# Minibinder variants against an MJ1316 domain protein

A phenylalanine, flanked by a glycine and an alanine on a strand just past two loop glutamates, was the landmark of this site. It belonged to the target, a bacterial MJ1316 RNA cyclic group end recognition domain-containing protein.

Target sequence: MTPIHELLSRIRWDPGFGRGKIVIGYYDRVADRIIRVPLNQVSFEPGDRFSCLIADEEGFAHRVPLHRIREVSRNGRLIWQRPAGPGPQSRP

Starting design, a helical minibinder of 65 residues: SAIEEIIRISENFLNGGDISFAEFQRRQRELLREIKASGDPEAERRARELMMAAVRVHEAREAAQ

Co-folded model of the target and the binder:
């Protein structure tokens, strides 16, 4: 499985791979669900391989650890998904 | 305009003014709603960039305490 950091780097620098509508799905502990945002609402800092900043639809910006990212889709098709965590919870 | 107001309160917060981070975010959400209603995608993008800059400054200030 491609590490999420490597996938995101490829999306950002590879024009053929990164073309299209990229959507990031991350787990929000407060809402207890996966929240999906387009990549243009996500900001990455140089050298930070562990977190990113996300602006939600209500205008809140907050830092999200990359391990909370559960899925990435391109043009509505899933291109990356984190395996389900331990316990009975499954999937994104 | 709403984008001019966001720029003004952002500069106040970023320069160490009296506004708290929570109050800044509340004001910014209200102004972002106005910008989204006006249909100005460039202003919306600028507003989100200013919000992300404020998060970075807030985190740095918290770490310095």
């Amino acid at each position: 499985m491609t590490p999420i950091h490597e996938l995101l780097s490829r999306i950002r620098w590879d024009p053929g791979f990164g073309r299209g509508k990229i959507v990031i799905g991350y787990y929000d502990r407060v809402a207890d669900r996966i929240i999906r945002v387009p990549l243009n609402q996500v900001s990455f800092e140089p050298g930070d391989r562990f977190s990113c900043l996300i602006a939600d639809e209500e205008g809140f910006a907050h830092r999200v650890p990359l391990h909370r990212i559960r899925e990435v889709s391109r043009n509505g098709r899933l291109i990356w998904q984190r395996p389900a965590g331990p316990g009975p919870q499954s999937r994104p | 305009s709403a984008i001019e107001e966001i720029i003004r309160i952002s500069e106040n917060f970023l320069n160490g003014g009296d506004i708290s981070f929570a109050e800044f975010q509340r004001r910014q959400r209200e102004l972002l709603r106005e910008i989204k209603a006006s249909g100005d995608p460039e202003a919306e993008r600028r507003a989100r960039e200013l919000m992300m800059a404020a998060v970075r400054v807030h985190e740095a200030r918290e770490a310095a305490q």

All structures and binding effects described here were computed, and none was tested by experiment. Each mutant was made from and compared with the baseline, meaning the best design up to that point.

## Helices 1 and 2

With Q28H introduced into the binder, binding was predicted to improve. The starting design had no reliable placement on the target, whereas this mutant settled with His28, on helix 2, just grazing target Gly59. So light a contact did not readily explain the gain. Q28H was carried forward.

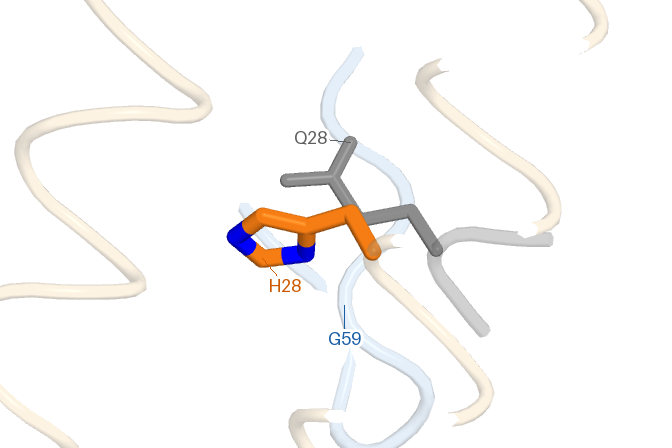
Q28H beside target Gly59, with the old side chain in gray, the new one in orange and the target in blue. In every panel, a dashed line is a polar contact in that particular model; the description keeps to bonds found in a majority of the models.

The predicted outcome for I9T, relative to the baseline, was a wash. Neither isoleucine nor the smaller, more polar threonine made lasting contact with the target from this helix 1 position. The baseline kept Ile9.

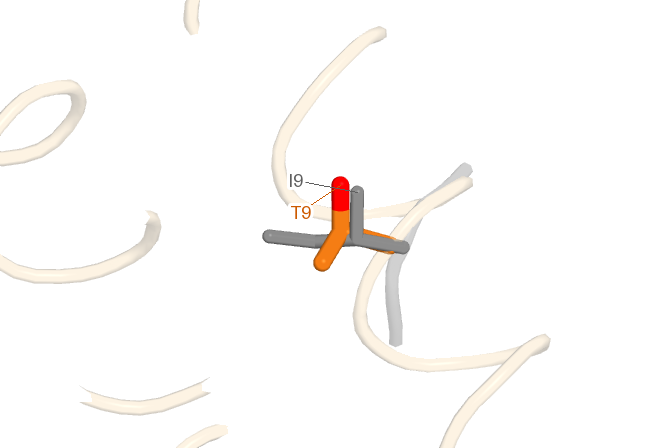
I9T, with no target residue near enough to be drawn.

## Helix 3 and the surface around target Leu53

The R56F variant showed far poorer predicted binding. Binder Arg56 had hydrogen-bonded to target Ser43, formed a salt bridge with Glu45, and rested against Glu45 and Leu53. Phenylalanine could supply neither polar interaction, which probably explained why the mutant had no dependable pose. Arg56 stayed.

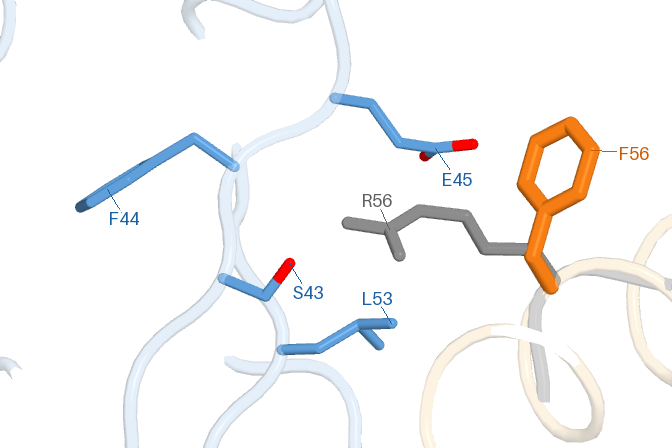
R56F laid onto the baseline pose, with target Ser43, Phe44, Glu45 and Leu53.

For M52A, the computed consequence was that binding worsened sharply. Binder Met52 had lain across target Ser43, Leu53, Ile54, Ala55 and Ala61, a largely nonpolar patch. The alanine mutant could not be placed with confidence, presumably because a lone methyl group left that patch uncovered, and it was dropped.

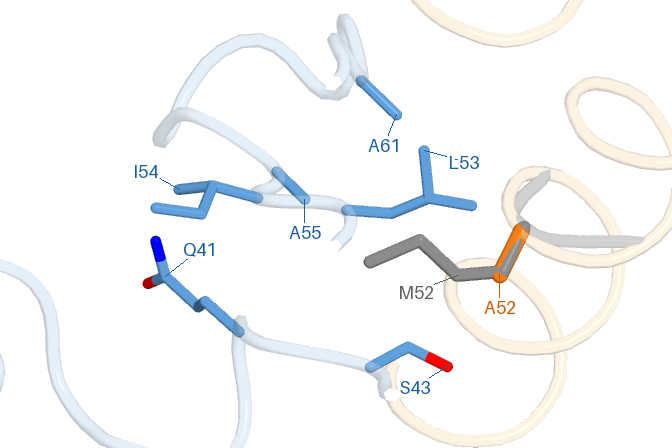
M52A laid onto the baseline pose, with target Gln41, Ser43, Leu53, Ile54, Ala55 and Ala61.

The M52I mutant looked like a step backward in the predictions. It too lacked a settled pose, although isoleucine kept the position hydrophobic. Being shorter than methionine and branched near the backbone, it may have been unable to reach across the same patch. The baseline kept Met52.

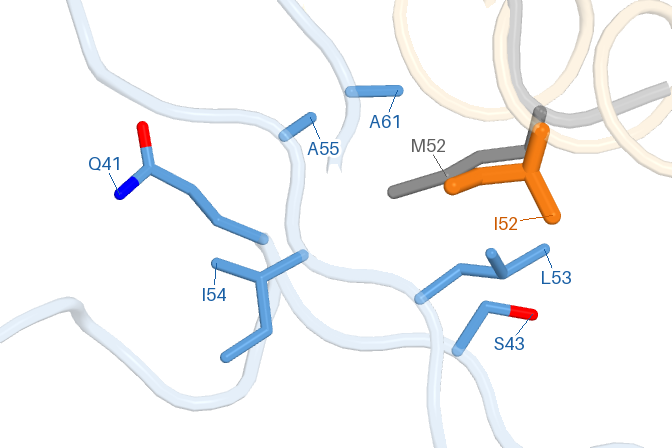
M52I among target Gln41, Ser43, Leu53, Ile54, Ala55 and Ala61.

R48S went down as a predicted regression from the baseline. Binder Arg48, one helical turn before Met52, had leaned on target Gln41, and with serine the binder's placement became uncertain. The arginine had made no salt bridge, so lost reach was a plausible cause. Arg48 was retained.

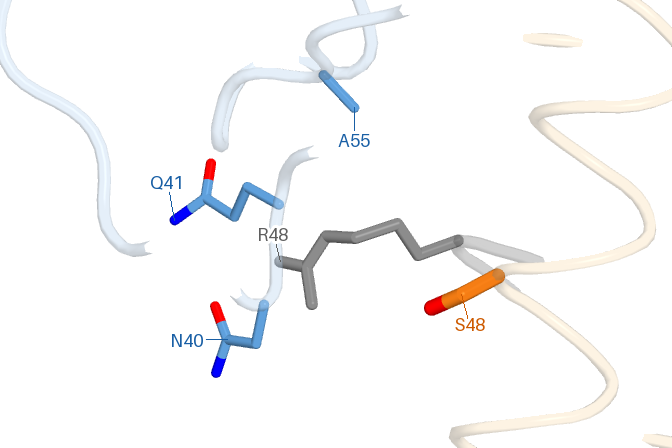
R48S near target Asn40, Gln41 and Ala55.

## Helix 2 and the region around target Gly59

When H28S was introduced, binding was expected to weaken. Binder His28 had only brushed target Gly59, yet serine, like the original glutamine, gave no trustworthy pose. The ring may have suited this spot, but the contacts did not establish why. His28 remained.

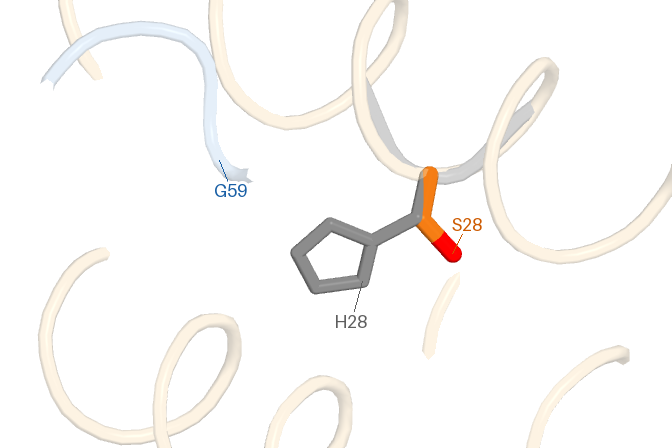
H28S laid onto the baseline pose, beside target Gly59.

Against the baseline, the computed outcome for L32F was a large gain. Binder Leu32 had scarcely reached target Glu58 and Gly59, while Phe32 lay against both. On helix 3, binder Met51 also picked up a contact with target Ala61. Glycine leaves its backbone accessible, and a broad, flat ring probably covered that surface better than leucine's branched tip. L32F joined Q28H in the baseline.

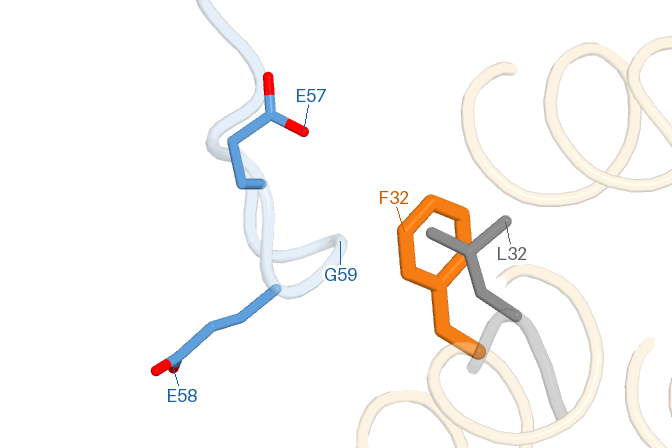
L32F beside target Glu57, Glu58 and Gly59.

The F24Y variant showed essentially unchanged predicted binding. Neither ring engaged the target steadily from this helix 2 position. Binder Arg29 stopped packing against target Glu58, at no evident cost. The baseline kept Phe24.

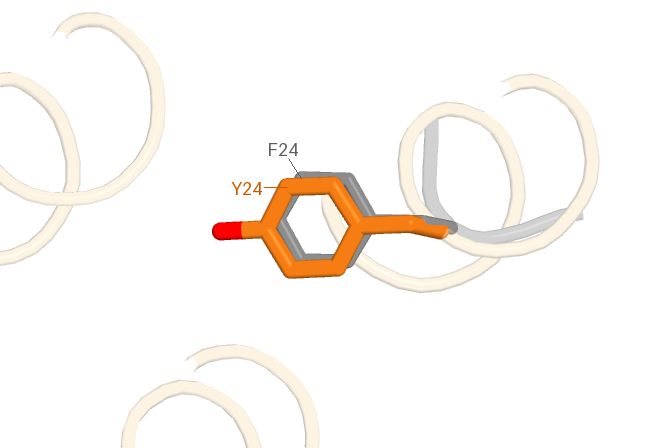
F24Y, with no target residue within drawing range.

## Helix 3 along the target strands

With R48W/R56N, modelled binding worsened greatly. Binder Arg48 had rested on target Gln41 and Ala55. Binder Arg56 had held its contacts with target Ser43, Glu45 and Leu53, though it sat near the like charge of target Arg63. The double mutant had no reliable pose, so any relief from that repulsion was apparently outweighed. The loss could not be divided between the two mutations, and neither was kept.

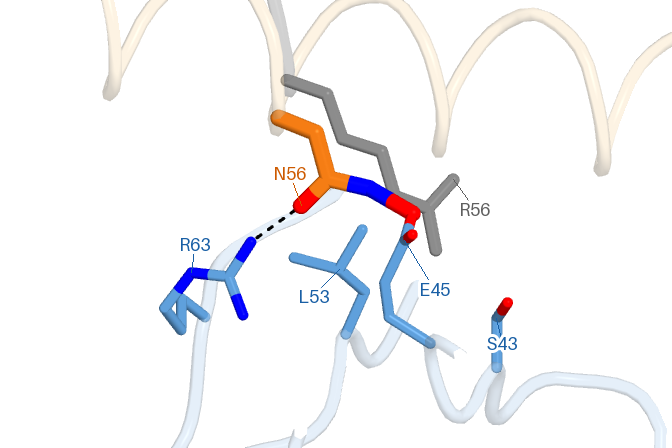
R56N from the double mutant, with target Ser43, Glu45, Leu53 and Arg63.

Frankly, the M51F mutant looked like a long step backward for predicted binding. Binder Met51 had touched target Ala61, and phenylalanine left the complex without a convincing arrangement. A rigid ring may have crowded a space that flexible methionine could adapt to. Met51 stayed.

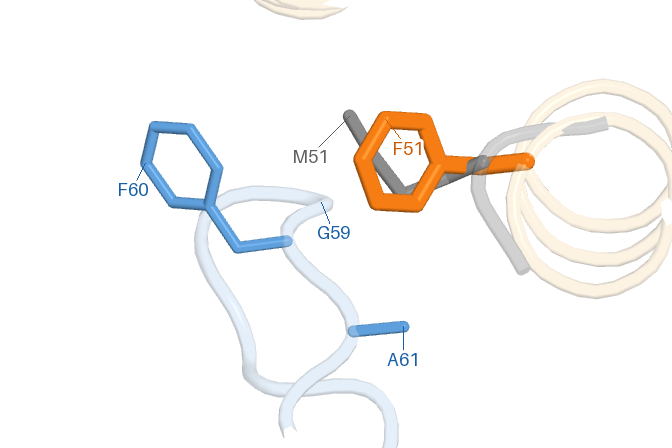
M51F near target Gly59, Phe60 and Ala61.

M52F registered as a predicted improvement on the baseline. Binder Phe52 kept methionine's contacts with target Ser43, Leu53, Ile54 and Ala55, and also reached Gln41, Val42 and Ala61. Binder Arg48 gained a hydrogen bond to the backbone of target Asn40, while binder Met51 lost touch with target Ala61. Together with the alanine and isoleucine results, this suggested that the patch rewarded a hydrophobic side chain with both reach and breadth. M52F was carried forward.

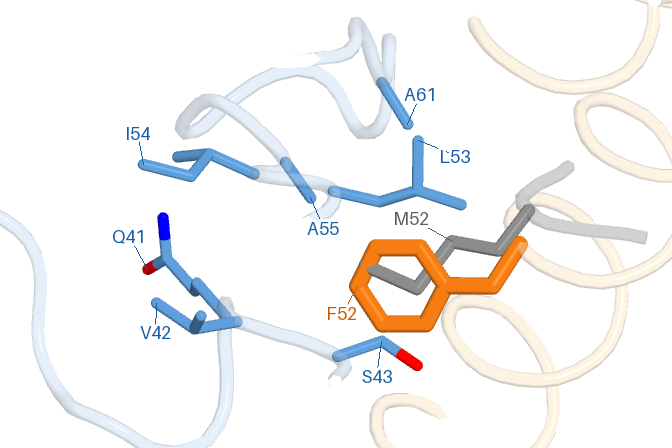
M52F among target Gln41, Val42, Ser43, Leu53, Ile54, Ala55 and Ala61.

With F52M/E59L introduced, binding was predicted to weaken severely. The pair removed the broad packing of binder Phe52 along with the salt bridge from binder Glu59 to target Arg63, and no dependable pose remained. Methionine at 52 had supported a pose in earlier baselines, which hinted that losing the glutamate contributed, but E59L was not tried alone. The baseline stood.

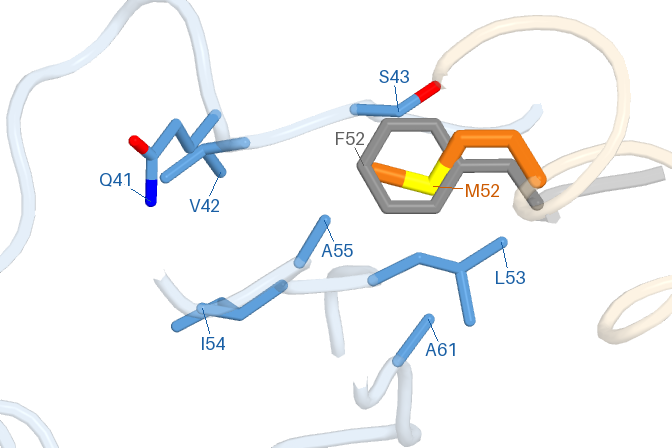
F52M from the double mutant, with target Gln41, Val42, Ser43, Leu53, Ile54, Ala55 and Ala61.

## Helix 2 across target Glu58 and Phe60

The modelled outcome for Q25A/R29K, compared with the baseline, was a gain. Binder Ala25 touched target Phe60 as glutamine had, and binder Lys29 preserved arginine's salt bridge with target Glu58 while also packing against it. Binder Phe21 and Met51 newly met target Phe60, and binder His28 settled onto target Gly59. The smaller side chains may have let the surfaces fit more closely, though neither mutation could be credited separately. Both entered the baseline.

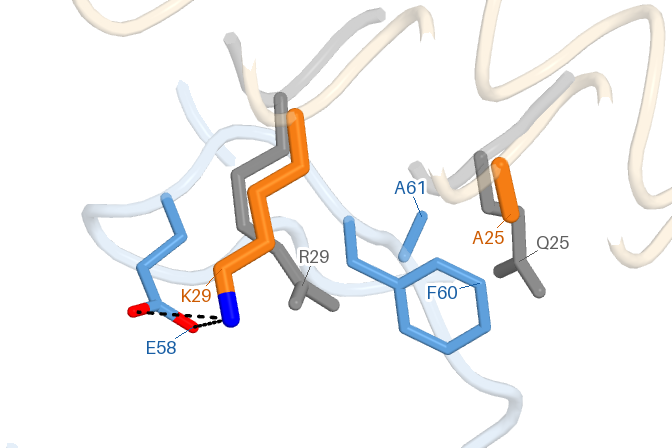
Q25A/R29K with target Glu58, Phe60 and Ala61.

The F32Y variant showed about the same computed binding. Binder Tyr32 covered target Glu58 and Gly59 just as phenylalanine had, suggesting that the ring did the work and the hydroxyl added little. Phe32 was retained.

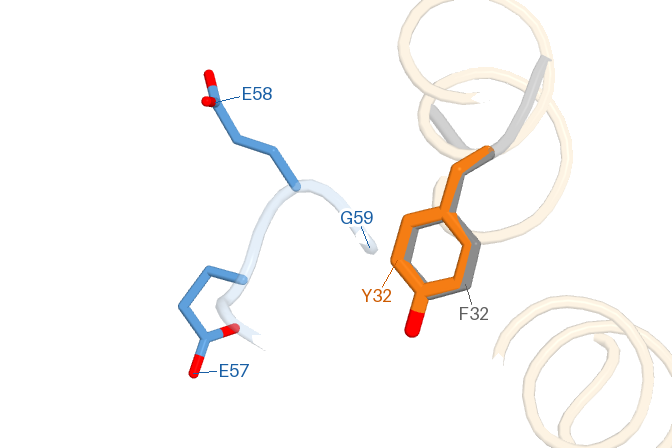
F32Y beside target Glu57, Glu58 and Gly59.

## Helix 3 beside target Arg63

In the case of E59F, predicted binding worsened. Binder Phe59 still lay against target Arg63 but could not form glutamate's salt bridge. Binder Val55 also lost its contact with target Ala61, and binder Arg56 no longer sat close to the like charge of target Arg63. The charge pair seemed to be worth more than aromatic packing here, and the baseline kept Glu59.

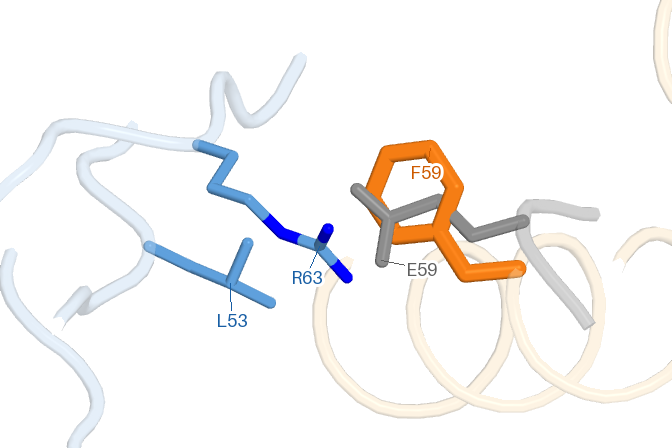
E59F near target Leu53 and Arg63.

## The whole interface

The best design carried Q25A/Q28H/R29K/L32F/M52F. It had a confidently modelled interface and was predicted to bind far better than the start.

Final sequence: SAIEEIIRISENFLNGGDISFAEFARRHKELFREIKASGDPEAERRARELMFAAVRVHEAREAAQ

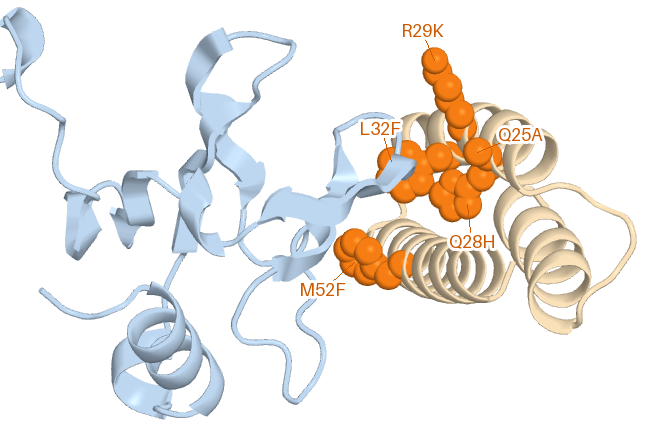
The final complex, with the target in pale blue, the binder in pale orange and the side chains that differ from the start as orange spheres.

On binder helix 2, the predictions favored rings over target Gly59: histidine at 28, and phenylalanine or tyrosine at 32. They also favored Ala25 and Lys29 as a pair, with Ala25 joining binder Phe21 against target Phe60. Binder Lys29 and Lys36 met the acidic target residues Glu58 and Glu57, respectively, although Lys36, like Phe21, was never varied.

On helix 3, the predictions favored a broad hydrophobic side chain at 52, with phenylalanine the best of those tried, over the patch around target Leu53. Binder Met51 and Val55 added nonpolar contacts beside it. Charged binder residues flanked this center: Arg48 reached target Gln41 and Ala55, Arg56 paired with target Ser43 and Glu45, and Glu59 paired with target Arg63.

The changes to avoid, by these predictions, were serine at binder position 28 or 48, alanine or isoleucine at 52, and phenylalanine at 51 or in place of the salt bridges at 56 and 59. Added aromatic surface was predicted to help where it extended existing packing, and to hurt where it replaced a charge pair.